User: How does a small helical binder hold a site that mixes greasy side chains, exposed backbone and a positive charge? My target is carbon monoxide dehydrogenase from Vulcanisaeta, possibly just one domain of it.

Target: MARVHYDGSFEVDKSRDFVYNFLIDPRNIASIIPGVESVDVIDPDNFKVRASMGVGAVKGTINITAKFTEKKPPESAKVVGRGSGMQSTMDFEIGFRLEEPSSGRTKVNWYFDGNVGGLIGSMGARVLDPVAQKIVQDSVEKLRQRLS

Starting binder, 68 residues: DMSKEEVIKEVIETLFALLEIEKKEEGESEEKVENKKKEFKKNVKKMSKKALKELLKMLQELLKEELQ

Computed backbone of the complex, before any changes:
Amino acid sequence: MARVHYDGSFEVDKSRDFVYNFLIDPRNIASIIPGVESVDVIDPDNFKVRASMGVGAVKGTINITAKFTEKKPPESAKVVGRGSGMQSTMDFEIGFRLEEPSSGRTKVNWYFDGNVGGLIGSMGARVLDPVAQKIVQDSVEKLRQRLS
Amino acid sequence: DMSKEEVIKEVIETLFALLEIEKKEEGESEEKVENKKKEFKKNVKKMSKKALKELLKMLQELLKEELQ
């Protein structure tokens, strides 16, 4: 089992209400996941994502089940979920908190916490960290671009 | 050209060196490290030779960085 944590912030020229409504839409969140193949929105709080990912030439399908466990419009929300694939599992929590430093501009503060088990988790943090960090940072960059 | 078994051996040696470094630097218990080693050995045989060669390359680069 290996734990990962990433966080950061960025600003965009969109109102806090706009950013909040964008981020709580599961289709928008799924679209920034590298290798996303499909998203199944069960209801506003529950969704599933299938994505293909790889470590080098090893590719596999990851199936993600996710749920919004907290929504505080227009300020913050949390998603918890579980992913499985490539003989591995991950439990995760993702959160964001929005600030409006000036009218029409939003600061997005985000975090990702994950707990990886199975094959990939058994490789330890030294192996997992650079791979997971790249996936998360690429996703956040795509999110920033979508909101720009 | 390496056989699949030879690649597995090299993957295990390289990964376990990284796990020992992690143990020392993070203060992990011997029990936790041995559990990771056991879990990895259980699953590594299911990987293709191609995937194992790619993993080995990544592990060797990481180990080289740790030893700098």

Advisor: It has to cover the nonpolar groups while leaving the polar ones a partner or access to water. The structures and binding effects here all come from a model, with nothing measured.

The site centers on the target's helical residues L119, S122, M123, R126 and V127. At the start, binder helix 1 puts L15 on target M123 and E22 on G124 and A125. Helix 2 lays F40 across target L119 and M123, and helix 3 brings L59 and L62 to target V127. The binder's E25, E26 and E66 form salt bridges with target R126. Each mutant is compared with the parent sequence, meaning the best design up to that point.

User: What does K50L do, in helix 3?

Advisor: Predicted affinity is essentially unchanged. Neither lysine nor leucine keeps steady contact with the target, so the added nonpolar surface seems to have nothing to cover. The parent sequence stays.

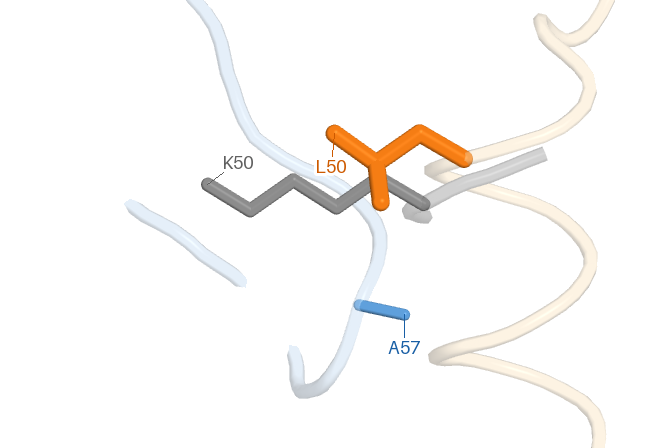
K50L near target A57, with the old side chain gray, the new one orange and target residues blue. Here and below, any dashes link polar atoms that lie close in one sampled model; some don't hold up in repeat predictions, and the text doesn't count them.

User: And F40M with N43T, both in helix 2?

Advisor: Predicted affinity decreases sharply, and the model cannot place the binder reliably. In the parent sequence, F40 and N43 both rest on target L119. A flexible methionine may cover it less well than a flat ring, though threonine could also be responsible. Both are dropped.

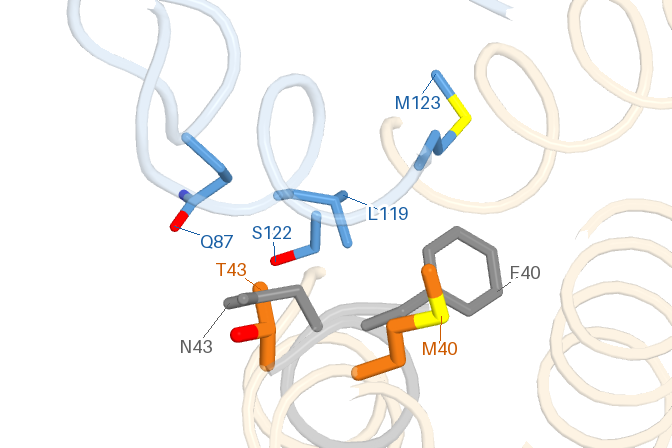
F40M and N43T with target Q87, L119, S122 and M123.

User: What about N43F, with A51Q and E66G in helix 3?

Advisor: Predicted affinity decreases, so none is kept. F43 reaches target Q87 and G118 as well as L119, and position 51 stays off the interface. But target R126 loses its salt bridges to binder positions 66 and 26, which may outweigh the ring's wider coverage.

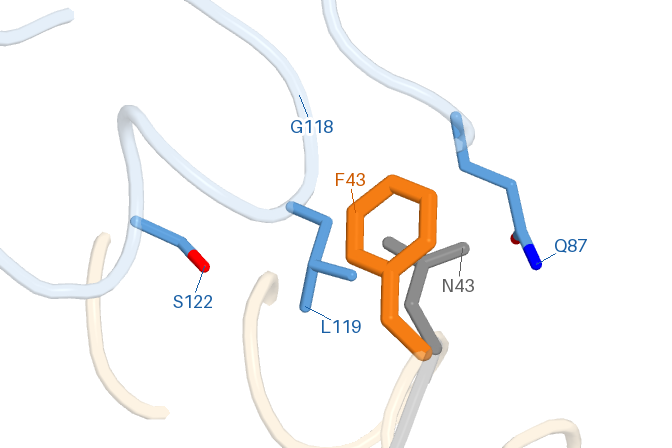
N43F with target Q87, G118, L119 and S122.

User: Suppose helix 1 takes E22R and E26R.

Advisor: The pair brings a large decrease in predicted affinity and is discarded. Binder E22 hydrogen-bonds to the backbone of target A125, and E26 pairs with R126. No dependable pose emerges for the arginines, which plausibly repel the target's own arginine.

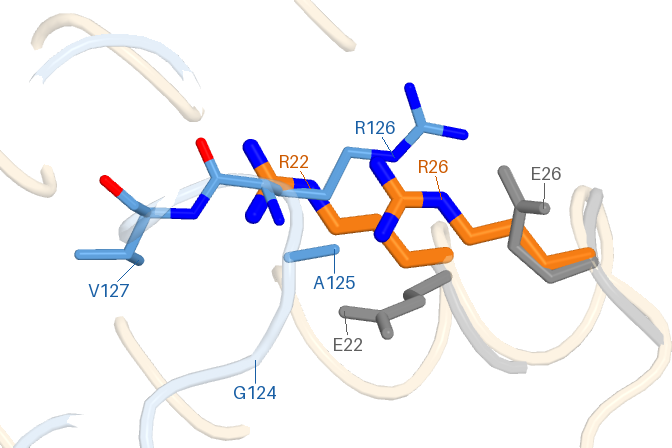
E22R and E26R laid onto the parent's pose, with target G124, A125, R126 and V127.

User: How do L15V in helix 1 and M58E in helix 3 fare?

Advisor: Predicted affinity increases, and this becomes the parent sequence. V15 still sits on target M123. Binder M58 only grazes target V55 and V127, whereas E58 lies against G56 and A57 and hydrogen-bonds to the A57 backbone. Binder F40 also gains contact with target S122. The hydrogen bond is an attractive explanation, but neither replacement appears alone.

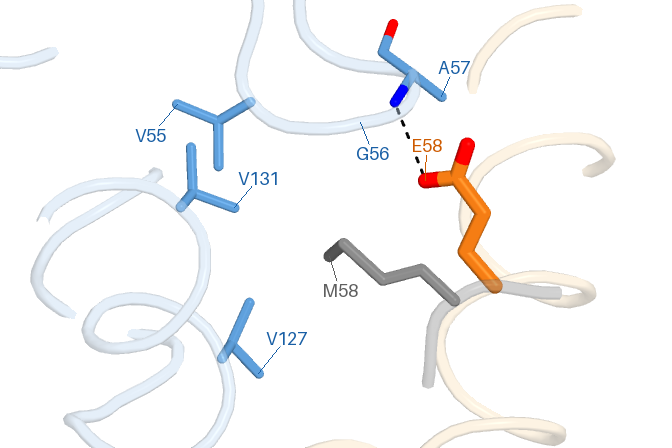
M58E with target V55, G56, A57, V127 and V131.

User: What happens with E22W, F40M and V44I?

Advisor: Predicted affinity decreases steeply, leaving no trustworthy pose or new parent. Tryptophan removes the carboxylate beside target A125, methionine removes the ring over L119 and M123, and isoleucine enlarges a helix 2 residue that only brushes L119. Any of these could disturb the fit.

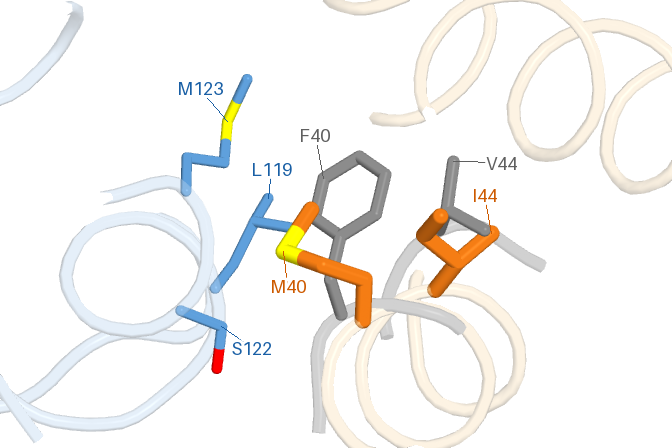
F40M and V44I with target L119, S122 and M123.

User: And F40S, L59V and E66D?

Advisor: There is a large decrease in predicted affinity, and the parent sequence stands. The binding arrangement is uncertain, but every replacement shortens a contacting side chain: binder F40 on target L119 and M123, L59 on V127, and E66 at R126. Together they may leave gaps.

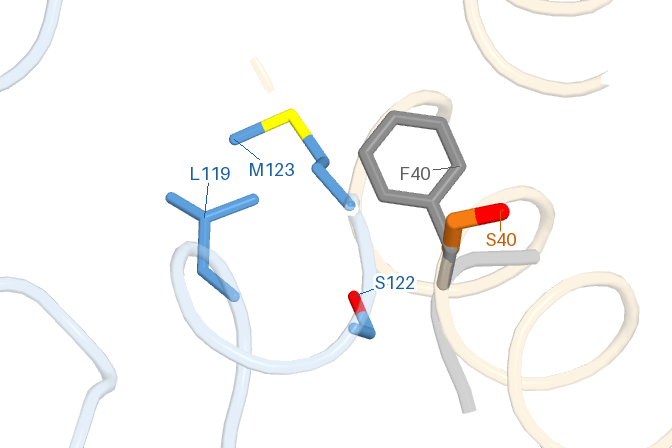
F40S with target L119, S122 and M123.

User: What does L19T do alone, in helix 1?

Advisor: Predicted affinity decreases greatly, so leucine stays. L19 only skims target S122, M123 and G124, and threonine makes no steady contact. Binder V15 also leaves target M123, and E26 loses its salt bridge to R126. This suggests that a lightly touching leucine can help position its whole helix.

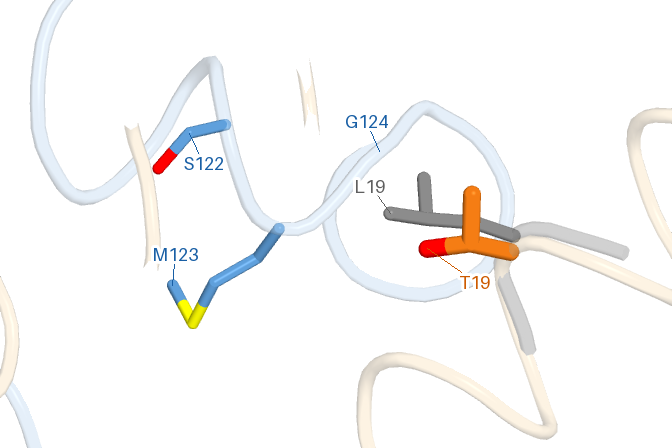
L19T with target S122, M123 and G124.

User: How about F40T with N43W?

Advisor: For this mutant, predicted affinity decreases heavily, and it is set aside without a settled pose. Both binder positions ordinarily touch target L119. Threonine may uncover that surface, while tryptophan may crowd it or fail to substitute for the lost ring.

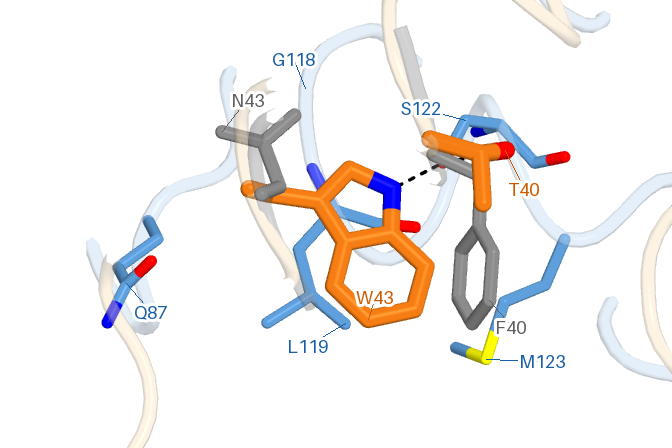
F40T and N43W with target Q87, G118, L119, S122 and M123.

User: And F40N with K46Q, also in helix 2?

Advisor: Again predicted affinity decreases sharply, and neither is retained. N40 hydrogen-bonds to target S122, and Q46 hydrogen-bonds to Q87, where lysine simply rested. However, position 40 no longer covers target L119 or M123. The new polar contacts probably cannot repay that loss of nonpolar burial.

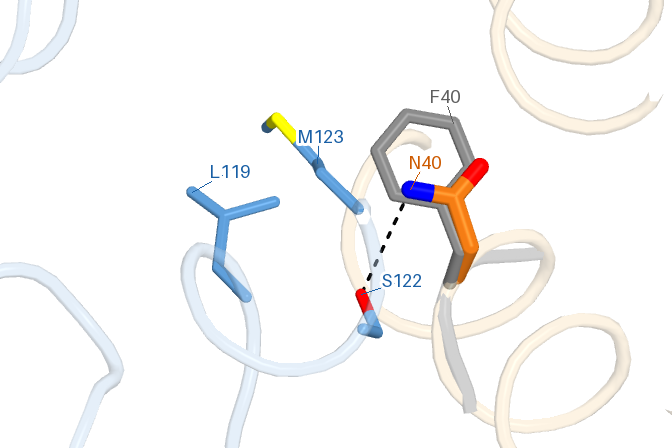
F40N with target L119, S122 and M123.

User: What comes of K36N, earlier in helix 2?

Advisor: Predicted affinity increases, and N36 joins the parent sequence. Like lysine, it touches target S122, but it adds a hydrogen bond to the backbone of target M1. Binder I21 and E22 also settle against target R126, while F40 eases off S122. The short, neutral amide seems well matched to that backbone.

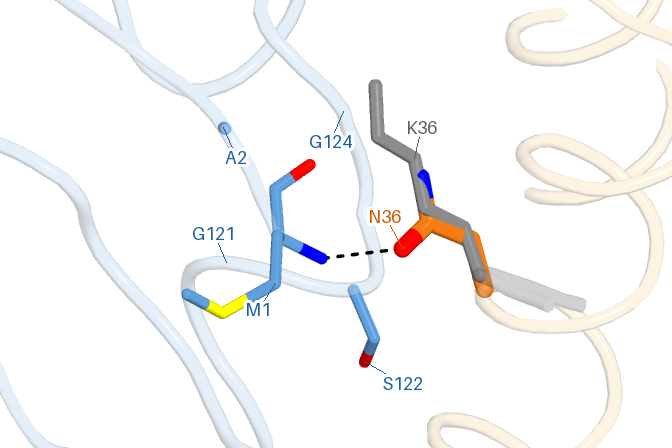
K36N with target M1, A2, G121, S122 and G124.

User: What if E26K is combined with N36K?

Advisor: Predicted affinity decreases, so the parent sequence holds. K26 gives up the salt bridge to target R126 and scarcely reaches A125. K36 loses the hydrogen bond to target M1. Restoring that lysine undoes the previous gain, so the charge reversal at 26 cannot take all the blame.

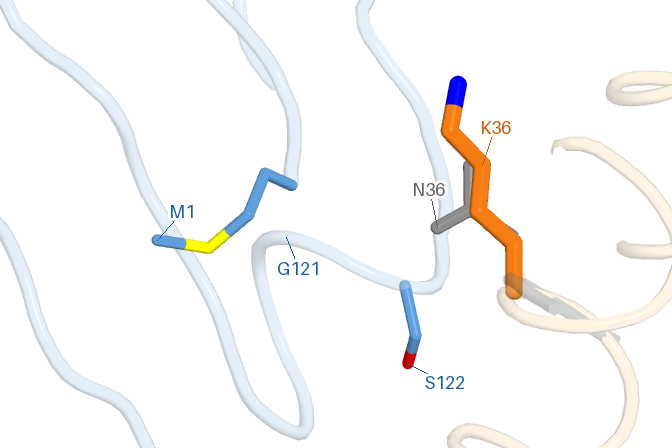
N36K with target M1, G121 and S122.

User: What about M47F, in the loop after helix 2, with L59N?

Advisor: A large decrease in predicted affinity rules these out, and the pose is unresolved. Binder M47 ordinarily meets target L119, and L59 meets V127. A rigid ring may fit the first spot poorly, and a polar amide is an unlikely partner for valine.

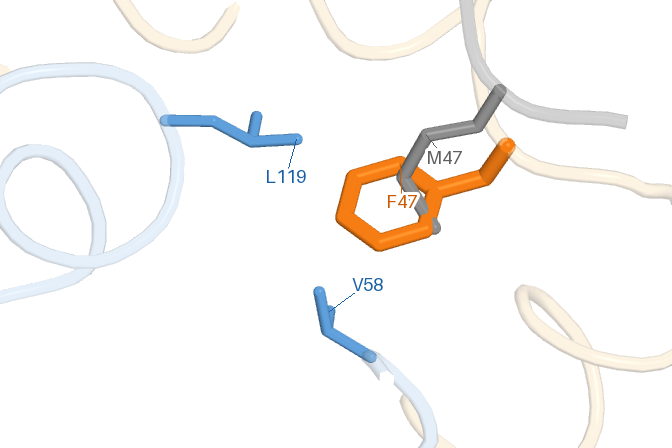
M47F with target V58 and L119.

User: And L19F with E25L, in helix 1?

Advisor: Predicted affinity decreases markedly, with no reliable placement, and neither carries forward. Phenylalanine may be too bulky where L19 skims target M123, while leucine at 25 cannot form glutamate's salt bridge with target R126.

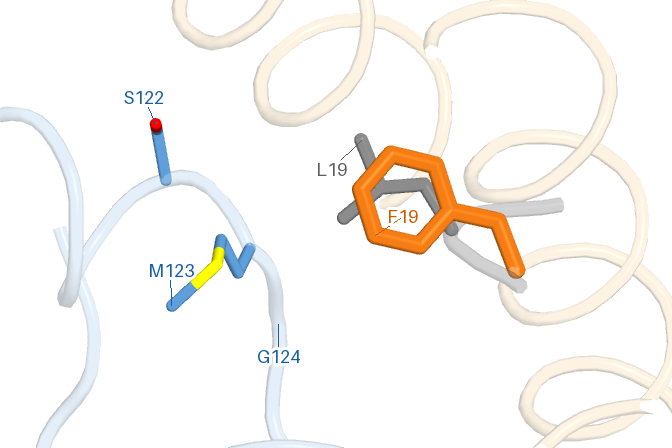
L19F with target S122, M123 and G124.

User: How do L18E, E26R and F40Y behave together?

Advisor: They decrease predicted affinity substantially and are dropped. Without a credible pose, the causes are guesses. E18 adds charge where leucine brushes target V127, binder R26 puts a like charge near target R126, and Y40 adds a hydroxyl to the ring covering L119 and M123.

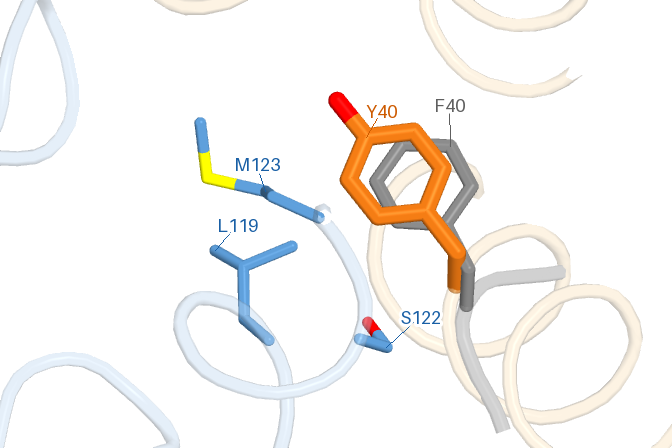
F40Y with target L119, S122 and M123.

User: What does N43D do by itself?

Advisor: Predicted affinity decreases sharply, so asparagine remains. N43 makes a backbone-mediated hydrogen bond with target Q87. D43 keeps touching L119 but bonds to that residue's backbone instead, and binder F40 loses a backbone hydrogen bond with target S122. A charge held this close to nonpolar L119 may be costly to shield from water.

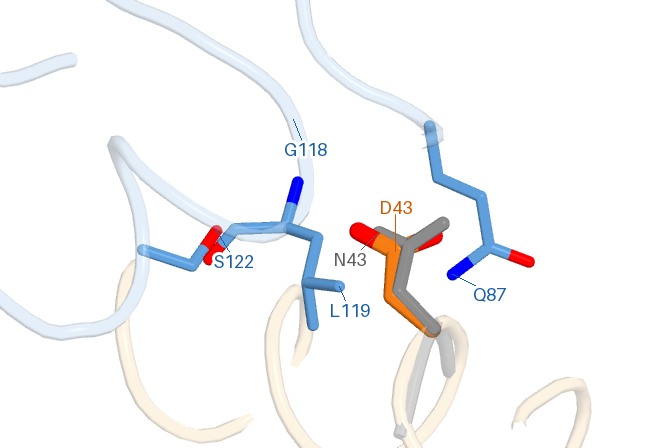
N43D with target Q87, G118, L119 and S122.

User: And E26D, N35A and N43E?

Advisor: Predicted affinity increases, making this the parent sequence. D26 preserves the salt bridge to target R126, and position 35 in helix 2 has no steady target contact before or after. E43 keeps asparagine's contacts with target L119 and Q87 and adds a hydrogen bond to Q87. Its extra carbon may carry the charge to a partner that aspartate misses, although the three replacements cannot be credited separately.

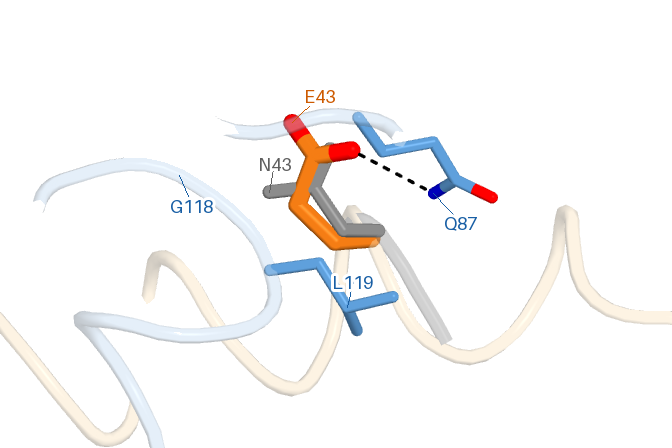
N43E with target Q87, G118 and L119.

User: What follows from N36Q with E43N?

Advisor: The decrease in predicted affinity is large, and both are rejected. Q36 hydrogen-bonds to the backbone of target G121 as well as M1, but N43 loses the added bond to Q87, and binder L19 comes away from target M123. The longer amide may shift the binder, though the contacts do not fully explain so large a drop.

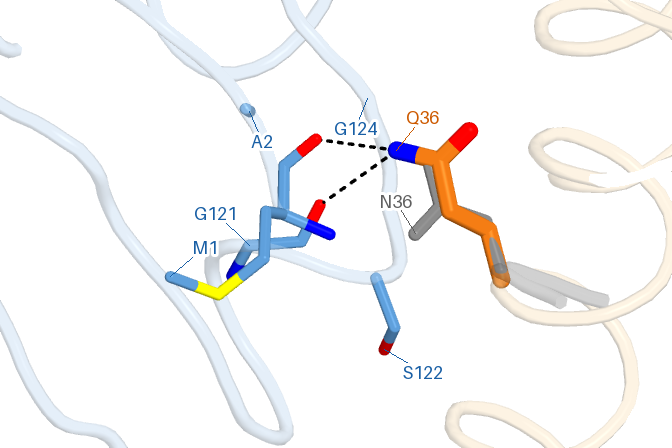
N36Q with target M1, A2, G121, S122 and G124.

User: And E25V, S48K and L62K?

Advisor: Predicted affinity decreases greatly, the pose is indeterminate, and the parent sequence stays. V25 cannot pair with target R126, and K62 puts charge where leucine covers target V127. Binder S48, in the loop, has no steady target contact, making it the least obvious suspect.

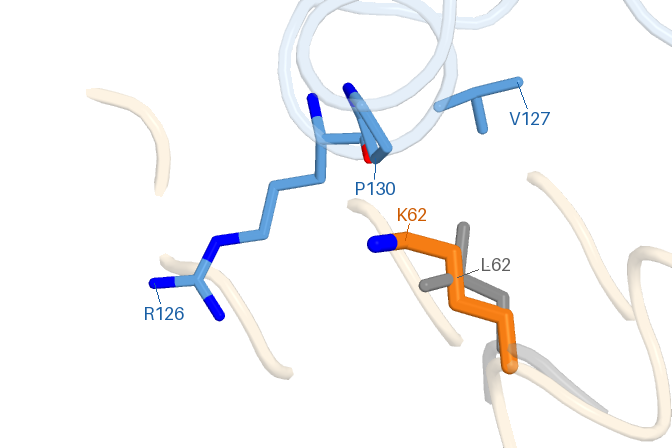
L62K laid onto the parent's pose, with target R126, V127 and P130.

User: Which design is best overall?

Advisor: The one carrying L15V, E26D, N35A, K36N, N43E and M58E. Its predicted affinity increases greatly over the start, and its interface is modelled with confidence.

Final binder: DMSKEEVIKEVIETVFALLEIEKKEDGESEEKVEANKKEFKKEVKKMSKKALKELLKELQELLKEELQ

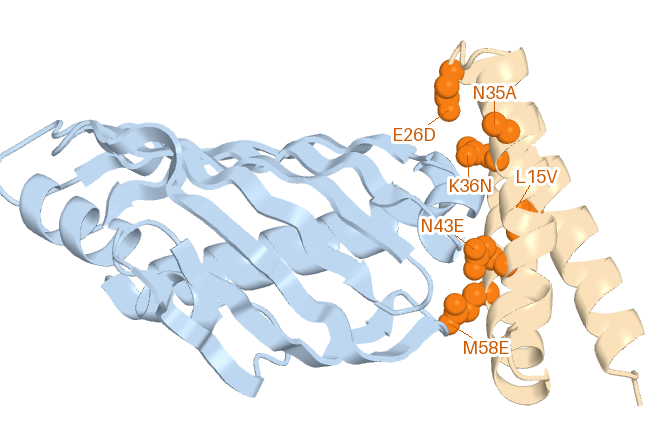
The final complex, with the target pale blue, the binder pale orange and side chains that differ from the start as orange spheres.

User: So what does this target want from a binder?

Advisor: The predictions favor nonpolar cover for target L119, M123 and V127. Binder F40 spans L119 and M123, with M47 on L119, V15, L19 and L55 on M123, and L59 and L62 on V127. Every mutant replacing F40 has much lower predicted affinity, though each carries other replacements too.

Around that patch, they favor acids at binder positions 25, 26 and 66 for target R126, asparagine at 36 for the M1 backbone, and glutamates at 43 for Q87 and at 58 for the A57 backbone. Of these, only N36 has a gain shown in isolation.

They disfavor threonine at 19 and aspartate at 43, each on its own. Combined replacements also argue against positive charge near target R126, polar side chains against V127, and trading nonpolar cover for extra hydrogen bonds.